What a minibinder needs against a helical site on a Bacteroidales DDE transposase family protein

The only aromatic side chain on this site is a phenylalanine, set on a helical surface among leucines, isoleucines and valines, with lysines, arginines and acidic residues around them. The target is a DDE transposase family protein from Bacteroidales, and the sequence used may be just one domain of it.

Target sequence: MGEDALPEREPHAAGNSRACGVSRITVNNWIGKNGWEMLKTSITITREEQLKSLYRQLAELNNAIMARPAGERFPNTAEADTISKLSNAIKKMETEVGLSDIISVFSDLLKWLRASDPTQAKEVTPLLDAFVKSKVS

The binder is a 64-residue minibinder, and this was the starting design: SKEKEKLIKRAKKLLKKAKKEGGGSSSSKKLLVEAAANVFEYIVLNDDDDDEEADEVIEEFKSL

This is the structural model for those sequences.
């Protein structure tokens, strides 16, 4: 069952009840967590977090454009450039999932081939390496 | 045996670096390719058909 489940970007308000009378420990943890949000600027952002951030930036920009009066709901030159750059970054990150998947599949292939014909596994290895390298350049 | 251990240790190090730099960058891709080369060689040099370290590294690639 892949993680093709619901798009639960913001499950917090609806999915699980937050009972009135939440303990003081929970409230204090939430306050400390907000302080953590300010410190995150120096932390390396994972690929998933980077994608979420890019989607948020795109949504915020789109919302700002759509808040304008009718007849003015289109990006200016700087905004169009930003939209293009954000969209390209998102597309690039979403399609690059394939490189690590390719490597994992090739690794499994070599394990399988090694078990039946180790000489052939050694002969195939440089071809797989060249293919993987071709995906970078 | 020593040679194989160096390969898998290097692959793990490169993967950790790639994860740190984020999966979308050009430098992250170069690290993945280098890690792949070390993993491929480790696998074909290893005659143990049940190698948990190889499986761990392969799973790490899948999770990126």
């Amino acid at each position: 069952m892949g993680e093709d489940a619901l798009p639960e970007r913001e499950p917090h308000a609806a999915g699980n009840s937050r009972a009135c009378g939440v303990s003081r420990i929970t409230v204090n943890n939430w306050i400390g967590k907000n302080g953590w949000e300010m410190l995150k600027t120096s932390i390396t952002i994972t690929r998933e977090e980077q994608l979420k951030s890019l989607y948020r930036q795109l949504a915020e920009l789109n919302n700002a454009i759509m808040a304008r009066p009718a007849g003015e709901r289109f990006p200016n030159t700087a905004e169009a450039d930003t939209i293009s750059k954000l969209s390209n970054a998102i597309k690039k990150m979403e399609t690059e999932v394939g490189l690590s998947d390719i490597i994992s599949v090739f690794s499994d292939l070599l394990k399988w081939l090694r078990a039946s014909d180790p000489t052939q596994a050694k002969e195939v290895t440089p071809l797989l390496d060249a293919f993987v390298k071709s995906k970078v350049s | 045996s020593k040679e194989k251990e160096k390969l898998i240790k290097r692959a793990k190090k490169l993967l950790k670096k790639a994860k740190k730099e984020g999966g979308g960058s050009s430098s992250s891709k170069k690290l993945l390719v280098e890690a792949a080369a070390n993993v491929f060689e480790y696998i074909v040099l290893n005659d143990d058909d049940d190698d948990e370290e190889a499986d761990e590294v392969i799973e790490e690639f899948k999770s990126l």

All structures and binding outcomes described here are computational predictions, not measurements, so experiments could disagree with them.

The phenylalanine is the target's Phe106. In the starting model, the binder's Phe40, in the middle of its second helix, packed against it and against the target's Ile103, Leu110, Leu128 and Val132. The binder's Val33, Ala36, Ile43 and Val44 made further contacts from that same binder helix, while its third helix lay near the target's Ser100, Ser104 and Lys111. "The parent sequence" always means the best-ranked design so far, and a replacement joins it only if the new design ranks better.

1. The first step was Ser27Glu, near the start of the binder's second helix. Ser27 had no steady contact with the target. The variant ranked about level with the parent sequence, which stayed as it was. Glu27 found no steady contact either, so the added negative charge probably sat too far from the target to matter.

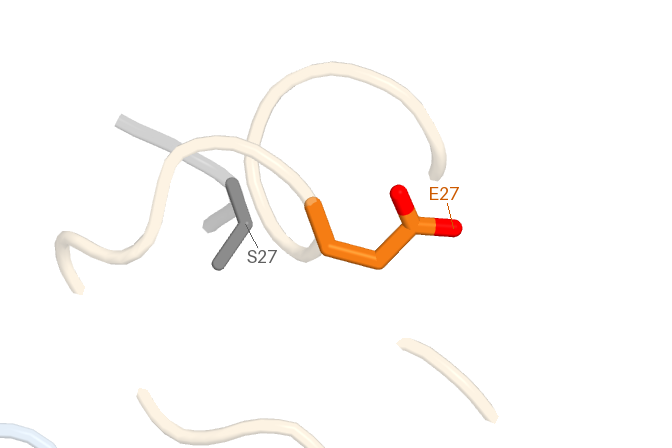
Close-up of Ser27Glu, with the old side chain in gray and the new one in orange; no target residue is close enough to be drawn in blue. The close-ups each come from a single predicted structure, whose polar contacts are dashed; a bond that most other predictions lack is treated as absent in the text.

2. Next came Asp55Glu + Lys62Glu, both on the binder's third helix. Asp55 had formed a salt bridge with the target's Lys111; Lys62 had packed on the target's Ser104 and paired with its Asp108. The double variant ranked worse, and the parent sequence was kept. Glu55 still held Lys111, but Glu62 now sat near Asp108 with the same charge, its backbone hydrogen-bonding to the target's Arg47. The binder's Phe61 and Leu64 also lost contacts with Ser100 or Ser104. Repulsion at position 62 is a plausible cause, though the two replacements were not separated.

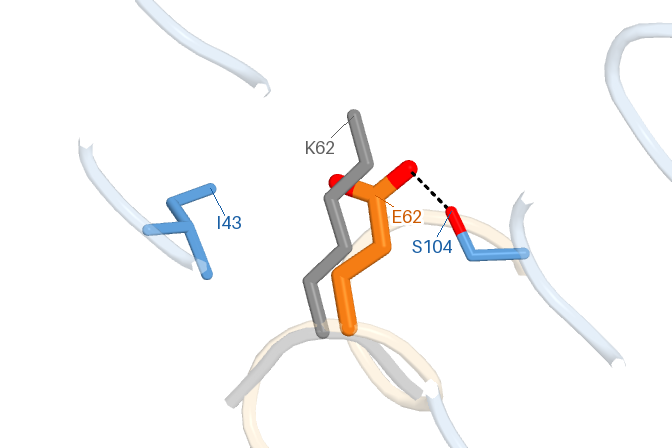
Close-up of Lys62Glu, with the old binder laid onto the new pose and the target's Ile43 and Ser104 drawn.

3. This step combined Phe40Ile + Phe61Glu. Phe40 had touched the target's Ile103, Phe106, Ser107, Leu110, Leu128, Asp129 and Val132. Phe61, on the third helix, had packed on Ser100, Ile103 and Ser104, with a backbone hydrogen bond to Ser100. Predicted binding was far weaker, so neither replacement was carried forward. The model could not place the variant reliably, which leaves no new contacts to read. Losing two aromatic side chains, one of them to a charged residue, probably stripped away much of the nonpolar surface, but the shares of the two cannot be told apart.

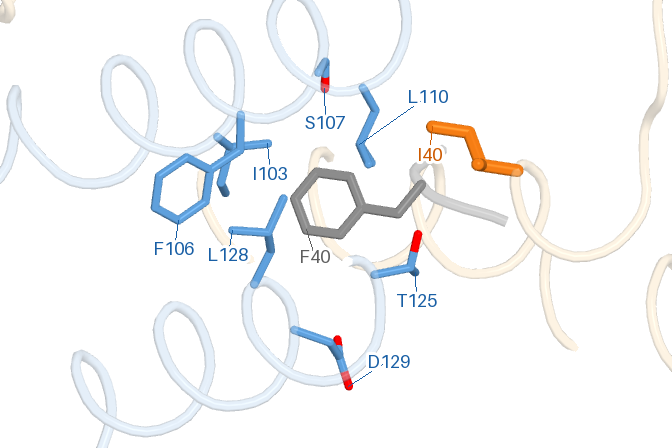
Close-up of Phe40Ile, with the variant laid onto the earlier design's pose and the target's Ile103, Phe106, Ser107, Leu110, Thr125, Leu128 and Asp129 drawn.

4. Phe40Leu then tested position 40 alone, starting from the same seven contacts on the target. The variant ranked worse than the parent sequence, which remained in place. Leu40 kept only Phe106 and Leu110, and the whole pose shifted. The binder's Lys29 and Leu32 both lost the target's Leu99, while its Ile58 gained Ile103 and its Phe61 gained Leu99. Leucine is nonpolar too, so the likely shortfall is size: it appears too small to cover what phenylalanine covered.

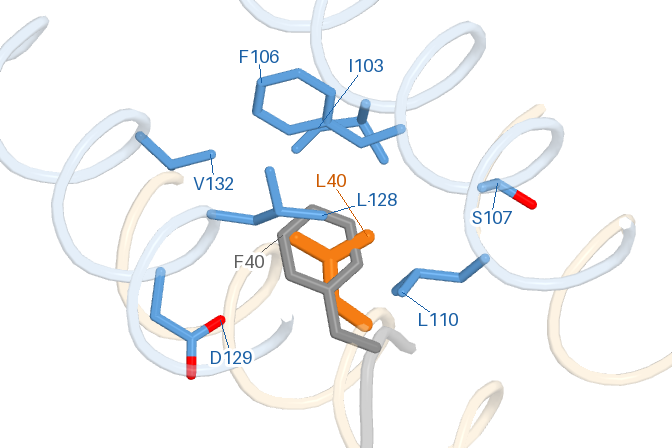
Close-up of Phe40Leu, with the target's Ile103, Phe106, Ser107, Leu110, Leu128, Asp129 and Val132 drawn.

5. Val33Ile + Ile43Arg changed two positions on the binder's second helix. Val33 had packed on the target's Val132, Lys133 and Val136. Ile43 had packed on Ser107, Leu110, Lys111 and Arg114, with a backbone hydrogen bond to Arg114. Together they gave a worse rank, and both were dropped. Ile33 kept its old contacts and added Leu99. Arg43 hydrogen-bonded to Ser107 and kept the backbone bond to Arg114, but it lost Leu110 and lay close to Lys111, another positive charge. That charge clash may explain the result, although the pair was never split.

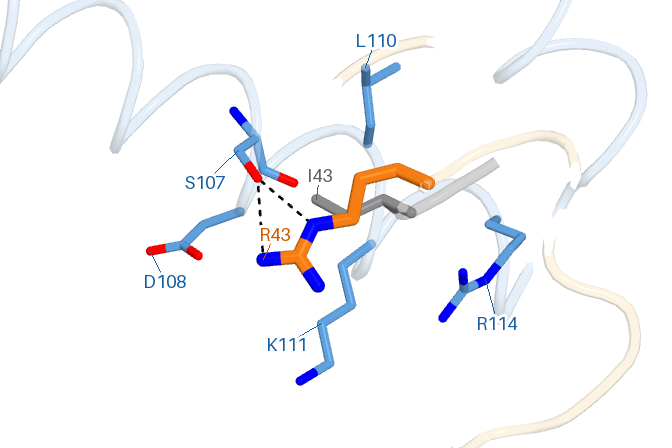
Close-up of Ile43Arg, with the target's Ser107, Asp108, Leu110, Lys111 and Arg114 drawn.

6. Phe40Ala + Phe61His returned to the two aromatic positions of the binder. As before, Phe40 had covered the target's Phe106 and its neighbors, and Phe61 had rested on Ser100, Ile103 and Ser104. The drop in predicted binding was large, and the parent sequence did not change. Again there was no trustworthy pose, so the new contacts are unknown. Alanine is far smaller than phenylalanine, which probably left the area around Phe106 poorly covered, but His61 may share the blame.

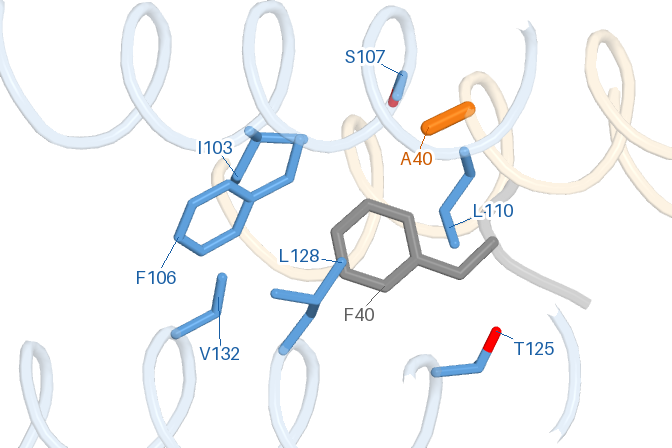
Close-up of Phe40Ala, with the variant laid onto the earlier design's pose and the target's Ile103, Phe106, Ser107, Leu110, Thr125, Leu128 and Val132 drawn.

7. Asp55Asn removed a charge from the binder's third helix while barely changing the side chain's size. Asp55 had formed the salt bridge with the target's Lys111. The rank was essentially unchanged, so Asp55 stayed. Asn55 made a hydrogen bond to the same lysine, which suggests that a polar partner there can stand in for a charged one.

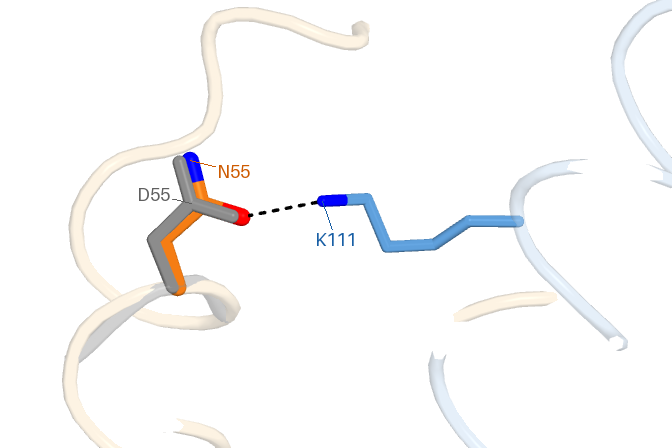
Close-up of Asp55Asn, with the old binder laid onto the new pose and the target's Lys111 drawn.

8. Here Lys29Tyr + Asp49Trp were made together. Lys29, early in the binder's second helix, had packed on the target's Glu96, Leu99 and Val136 and formed a salt bridge with Glu96. Asp49, in a loop, had only a marginal contact with Arg114. The pair ranked far worse and was discarded. No dependable pose came out of the model, so the contacts cannot show which replacement did the harm. Two bulky aromatic residues in place of charged ones may simply not have fitted.

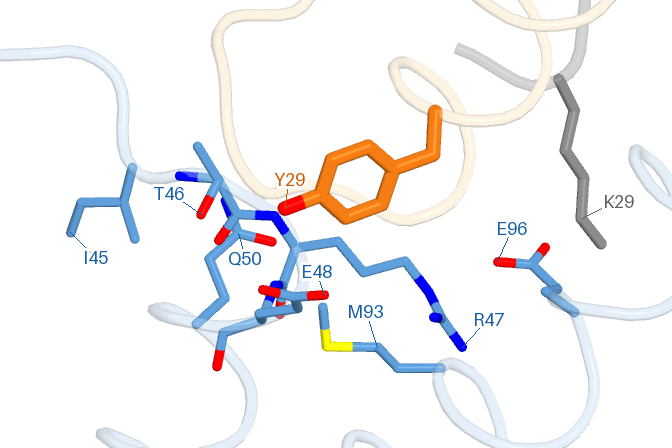
Close-up of Lys29Tyr, with the variant laid onto the earlier design's pose and the target's Ile45, Thr46, Arg47, Glu48, Gln50, Met93 and Glu96 drawn.

9. Ala36Tyr put a large aromatic residue in the middle of the binder's second helix, where Ala36 had packed on the target's Ile103. Predicted binding was weaker, and the parent sequence kept its alanine. Tyr36 still touched Ile103, but the pose moved: the binder's Lys29 and Leu32 lost the target's Leu99, and Phe40 lost Asp129. The likely reason is bulk, with the larger side chain pushing the helix out of its earlier seat.

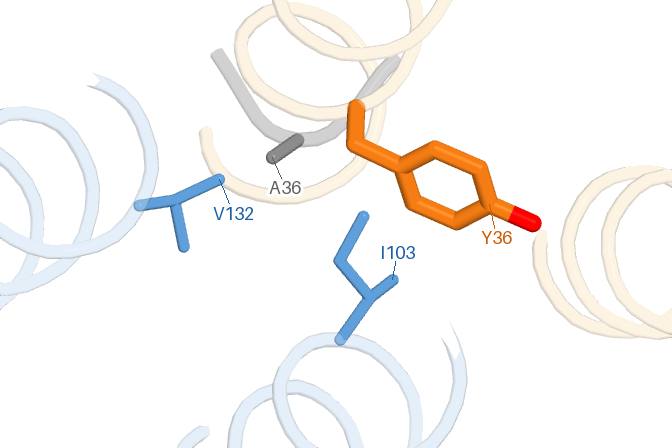
Close-up of Ala36Tyr, with the target's Ile103 and Val132 drawn.

10. Gly24Ala + Asp55Ala paired a loop position with one on the third helix. Gly24 had lain at the edge of contact with the target's Lys92 and Glu96, and Asp55 had held Lys111. This variant ranked worse, so the parent sequence carried on unaltered. Neither alanine made a steady contact, and the binder's Phe61 lost its backbone hydrogen bond to Ser100. Alanine cannot offer Lys111 a polar partner, which probably hurt, but Gly24Ala may also have contributed.

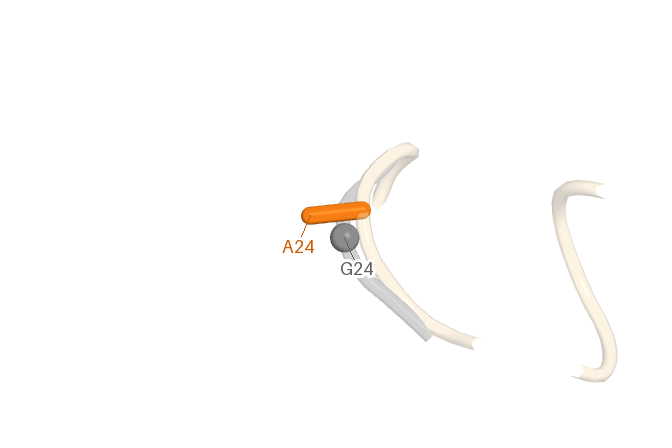
Close-up of Gly24Ala, with the old binder laid onto the new pose; no target residue is close enough to be drawn.

11. Val44Tyr came next, toward the end of the binder's second helix. Val44 had packed on the target's Leu110, Ala121 and Lys122. The result was a far worse rank, and valine was retained. Tyr44 kept only Lys122. The space beside Leu110 and Ala121 is probably too tight for a tyrosine, though it accepts a valine.

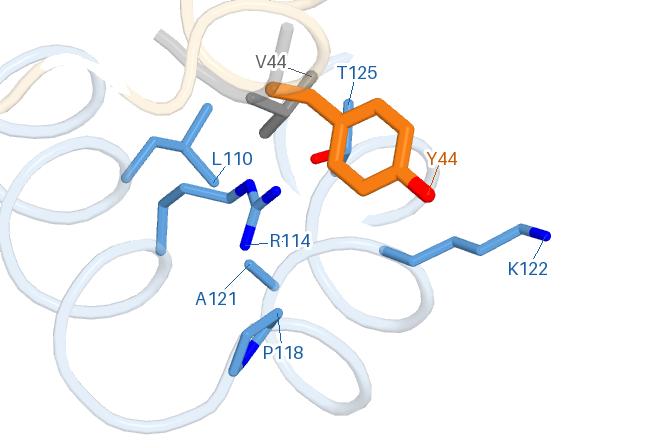
Close-up of Val44Tyr, with the target's Leu110, Arg114, Pro118, Ala121, Lys122 and Thr125 drawn.

12. Phe40Met + Leu64Glu altered the central aromatic residue and the binder's last residue. Phe40 had its seven contacts on the target, and Leu64 had packed on Ser100. The variant came out about even with the parent sequence, and neither replacement was adopted. Met40 kept Phe106, Leu110, Leu128 and Asp129, more than Leu40 had managed. Glu64 made a backbone hydrogen bond to Arg47 but sat near Glu96, a like charge. Methionine's longer side chain may replace much of phenylalanine's coverage, although the change at position 64 blurs that reading.

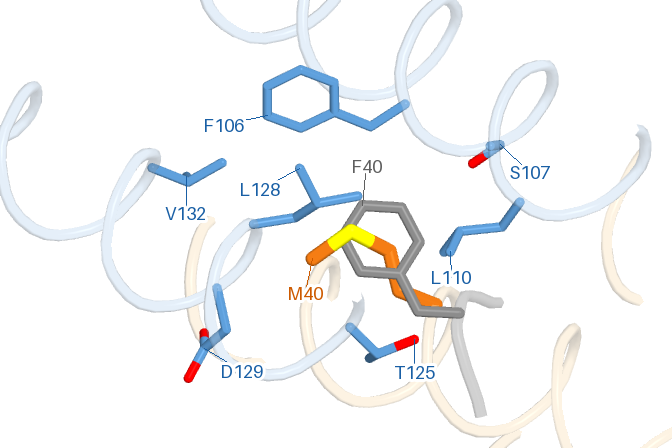
Close-up of Phe40Met, with the target's Phe106, Ser107, Leu110, Thr125, Leu128, Asp129 and Val132 drawn.

13. Lys29Leu went back to position 29, this time alone. Lys29 had packed on the target's Glu96, Leu99 and Val136, with its salt bridge to Glu96. The variant ranked better, so Leu29 entered the parent sequence. Leu29 packed on Thr95 and Val136, and the binder's Gly24 gained a backbone hydrogen bond to Glu96. Phe61, however, lost its contacts with Ser100, so the contact changes point both ways. A nonpolar side chain may simply suit the neighborhood of Val136 better than a charged one.

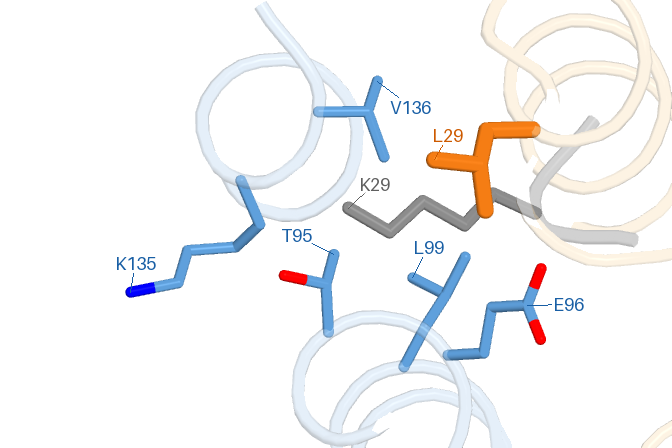
Close-up of Lys29Leu, with the target's Thr95, Glu96, Leu99, Lys135 and Val136 drawn.

14. Val33Ala + Ile58Val, built on the Leu29 parent, trimmed two nonpolar side chains. Val33 had packed on the target's Val132, Lys133 and Val136, and Ile58, on the third helix, on Ser104 and Ser107. Predicted binding was stronger again, and both replacements were carried forward. Ala33 kept Lys133 and Val136, Val58 kept Ser104, and the binder's Glu34 gained a salt bridge with Lys133. That new charge pair may have helped, but the contacts do not show how much each replacement contributed.

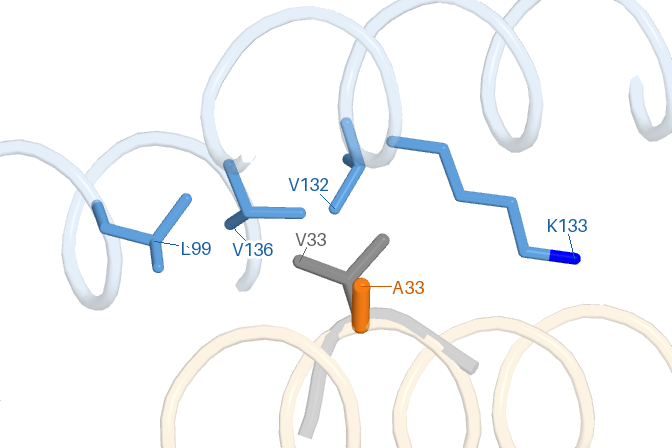
Close-up of Val33Ala, with the target's Leu99, Val132, Lys133 and Val136 drawn.

15. Lys62Tyr was tried on this newer parent, in which Lys62 made a backbone hydrogen bond to the target's Arg47. There was no real change in rank, and lysine stayed. Tyr62 kept that bond, packed on Ser100, Asp101 and Ser104, and hydrogen-bonded to Asp101 and to the backbone of Ser100. The contacts do not explain why so many additions brought no predicted gain.

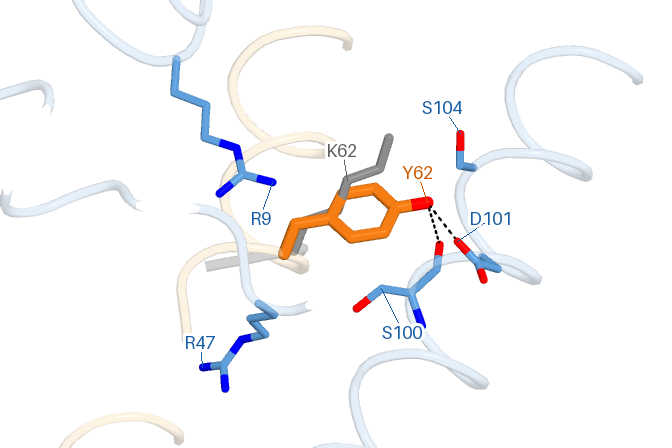
Close-up of Lys62Tyr, with the target's Arg9, Arg47, Ser100, Asp101 and Ser104 drawn.

16. Ser25Thr was a small replacement in the loop before the binder's second helix, where Ser25 had no steady contact with the target. It ranked about the same, and the parent sequence stood. Thr25 made no steady contact either, which fits the flat result.

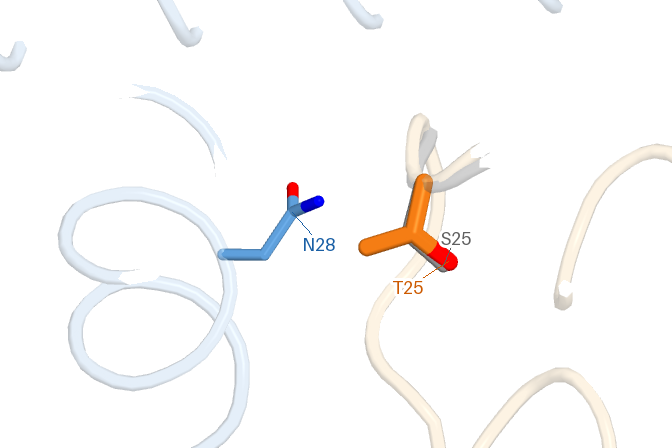
Close-up of Ser25Thr, with the old binder laid onto the new pose and the target's Asn28 drawn.

The best-ranked design overall is therefore the starting binder with Lys29Leu, Val33Ala and Ile58Val: SKEKEKLIKRAKKLLKKAKKEGGGSSSSLKLLAEAAANVFEYIVLNDDDDDEEADEVVEEFKSL

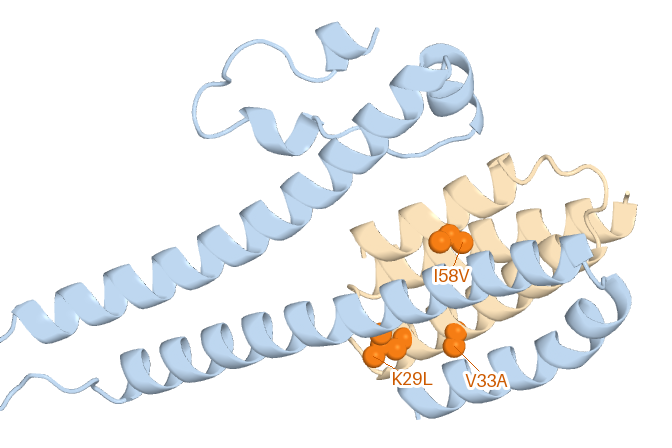
The whole final complex, with the target in pale blue, the binder in pale orange and the side chains that differ from the start as orange spheres.

What this target wants, as far as the predictions go, is a mostly nonpolar second helix laid along its own helices. Position 40 carries the center of the interface and favors a large nonpolar side chain reaching Phe106, Leu110 and Leu128. Phenylalanine serves well and methionine may come close, while leucine ranked worse, and isoleucine and alanine ranked far worse in pairs with a change at position 61. Positions 36 and 44 favor small side chains, alanine and valine, and tyrosine is best avoided at both. Position 29 favors leucine near Val136. At position 43, isoleucine looks safer than arginine beside Lys111, though that test included a second change.

Around this core, the predictions favor a polar partner for Lys111 at position 55, where aspartate and asparagine ranked alike. At position 62, lysine and tyrosine also ranked alike, while glutamate near Asp108 is a risk. Alanine at 33 and valine at 58 are favored only as a pair, and phenylalanine at 61 was never tested apart from position 40. Positions 25 and 27 appear free to vary, so effort is better spent on the helix facing Phe106.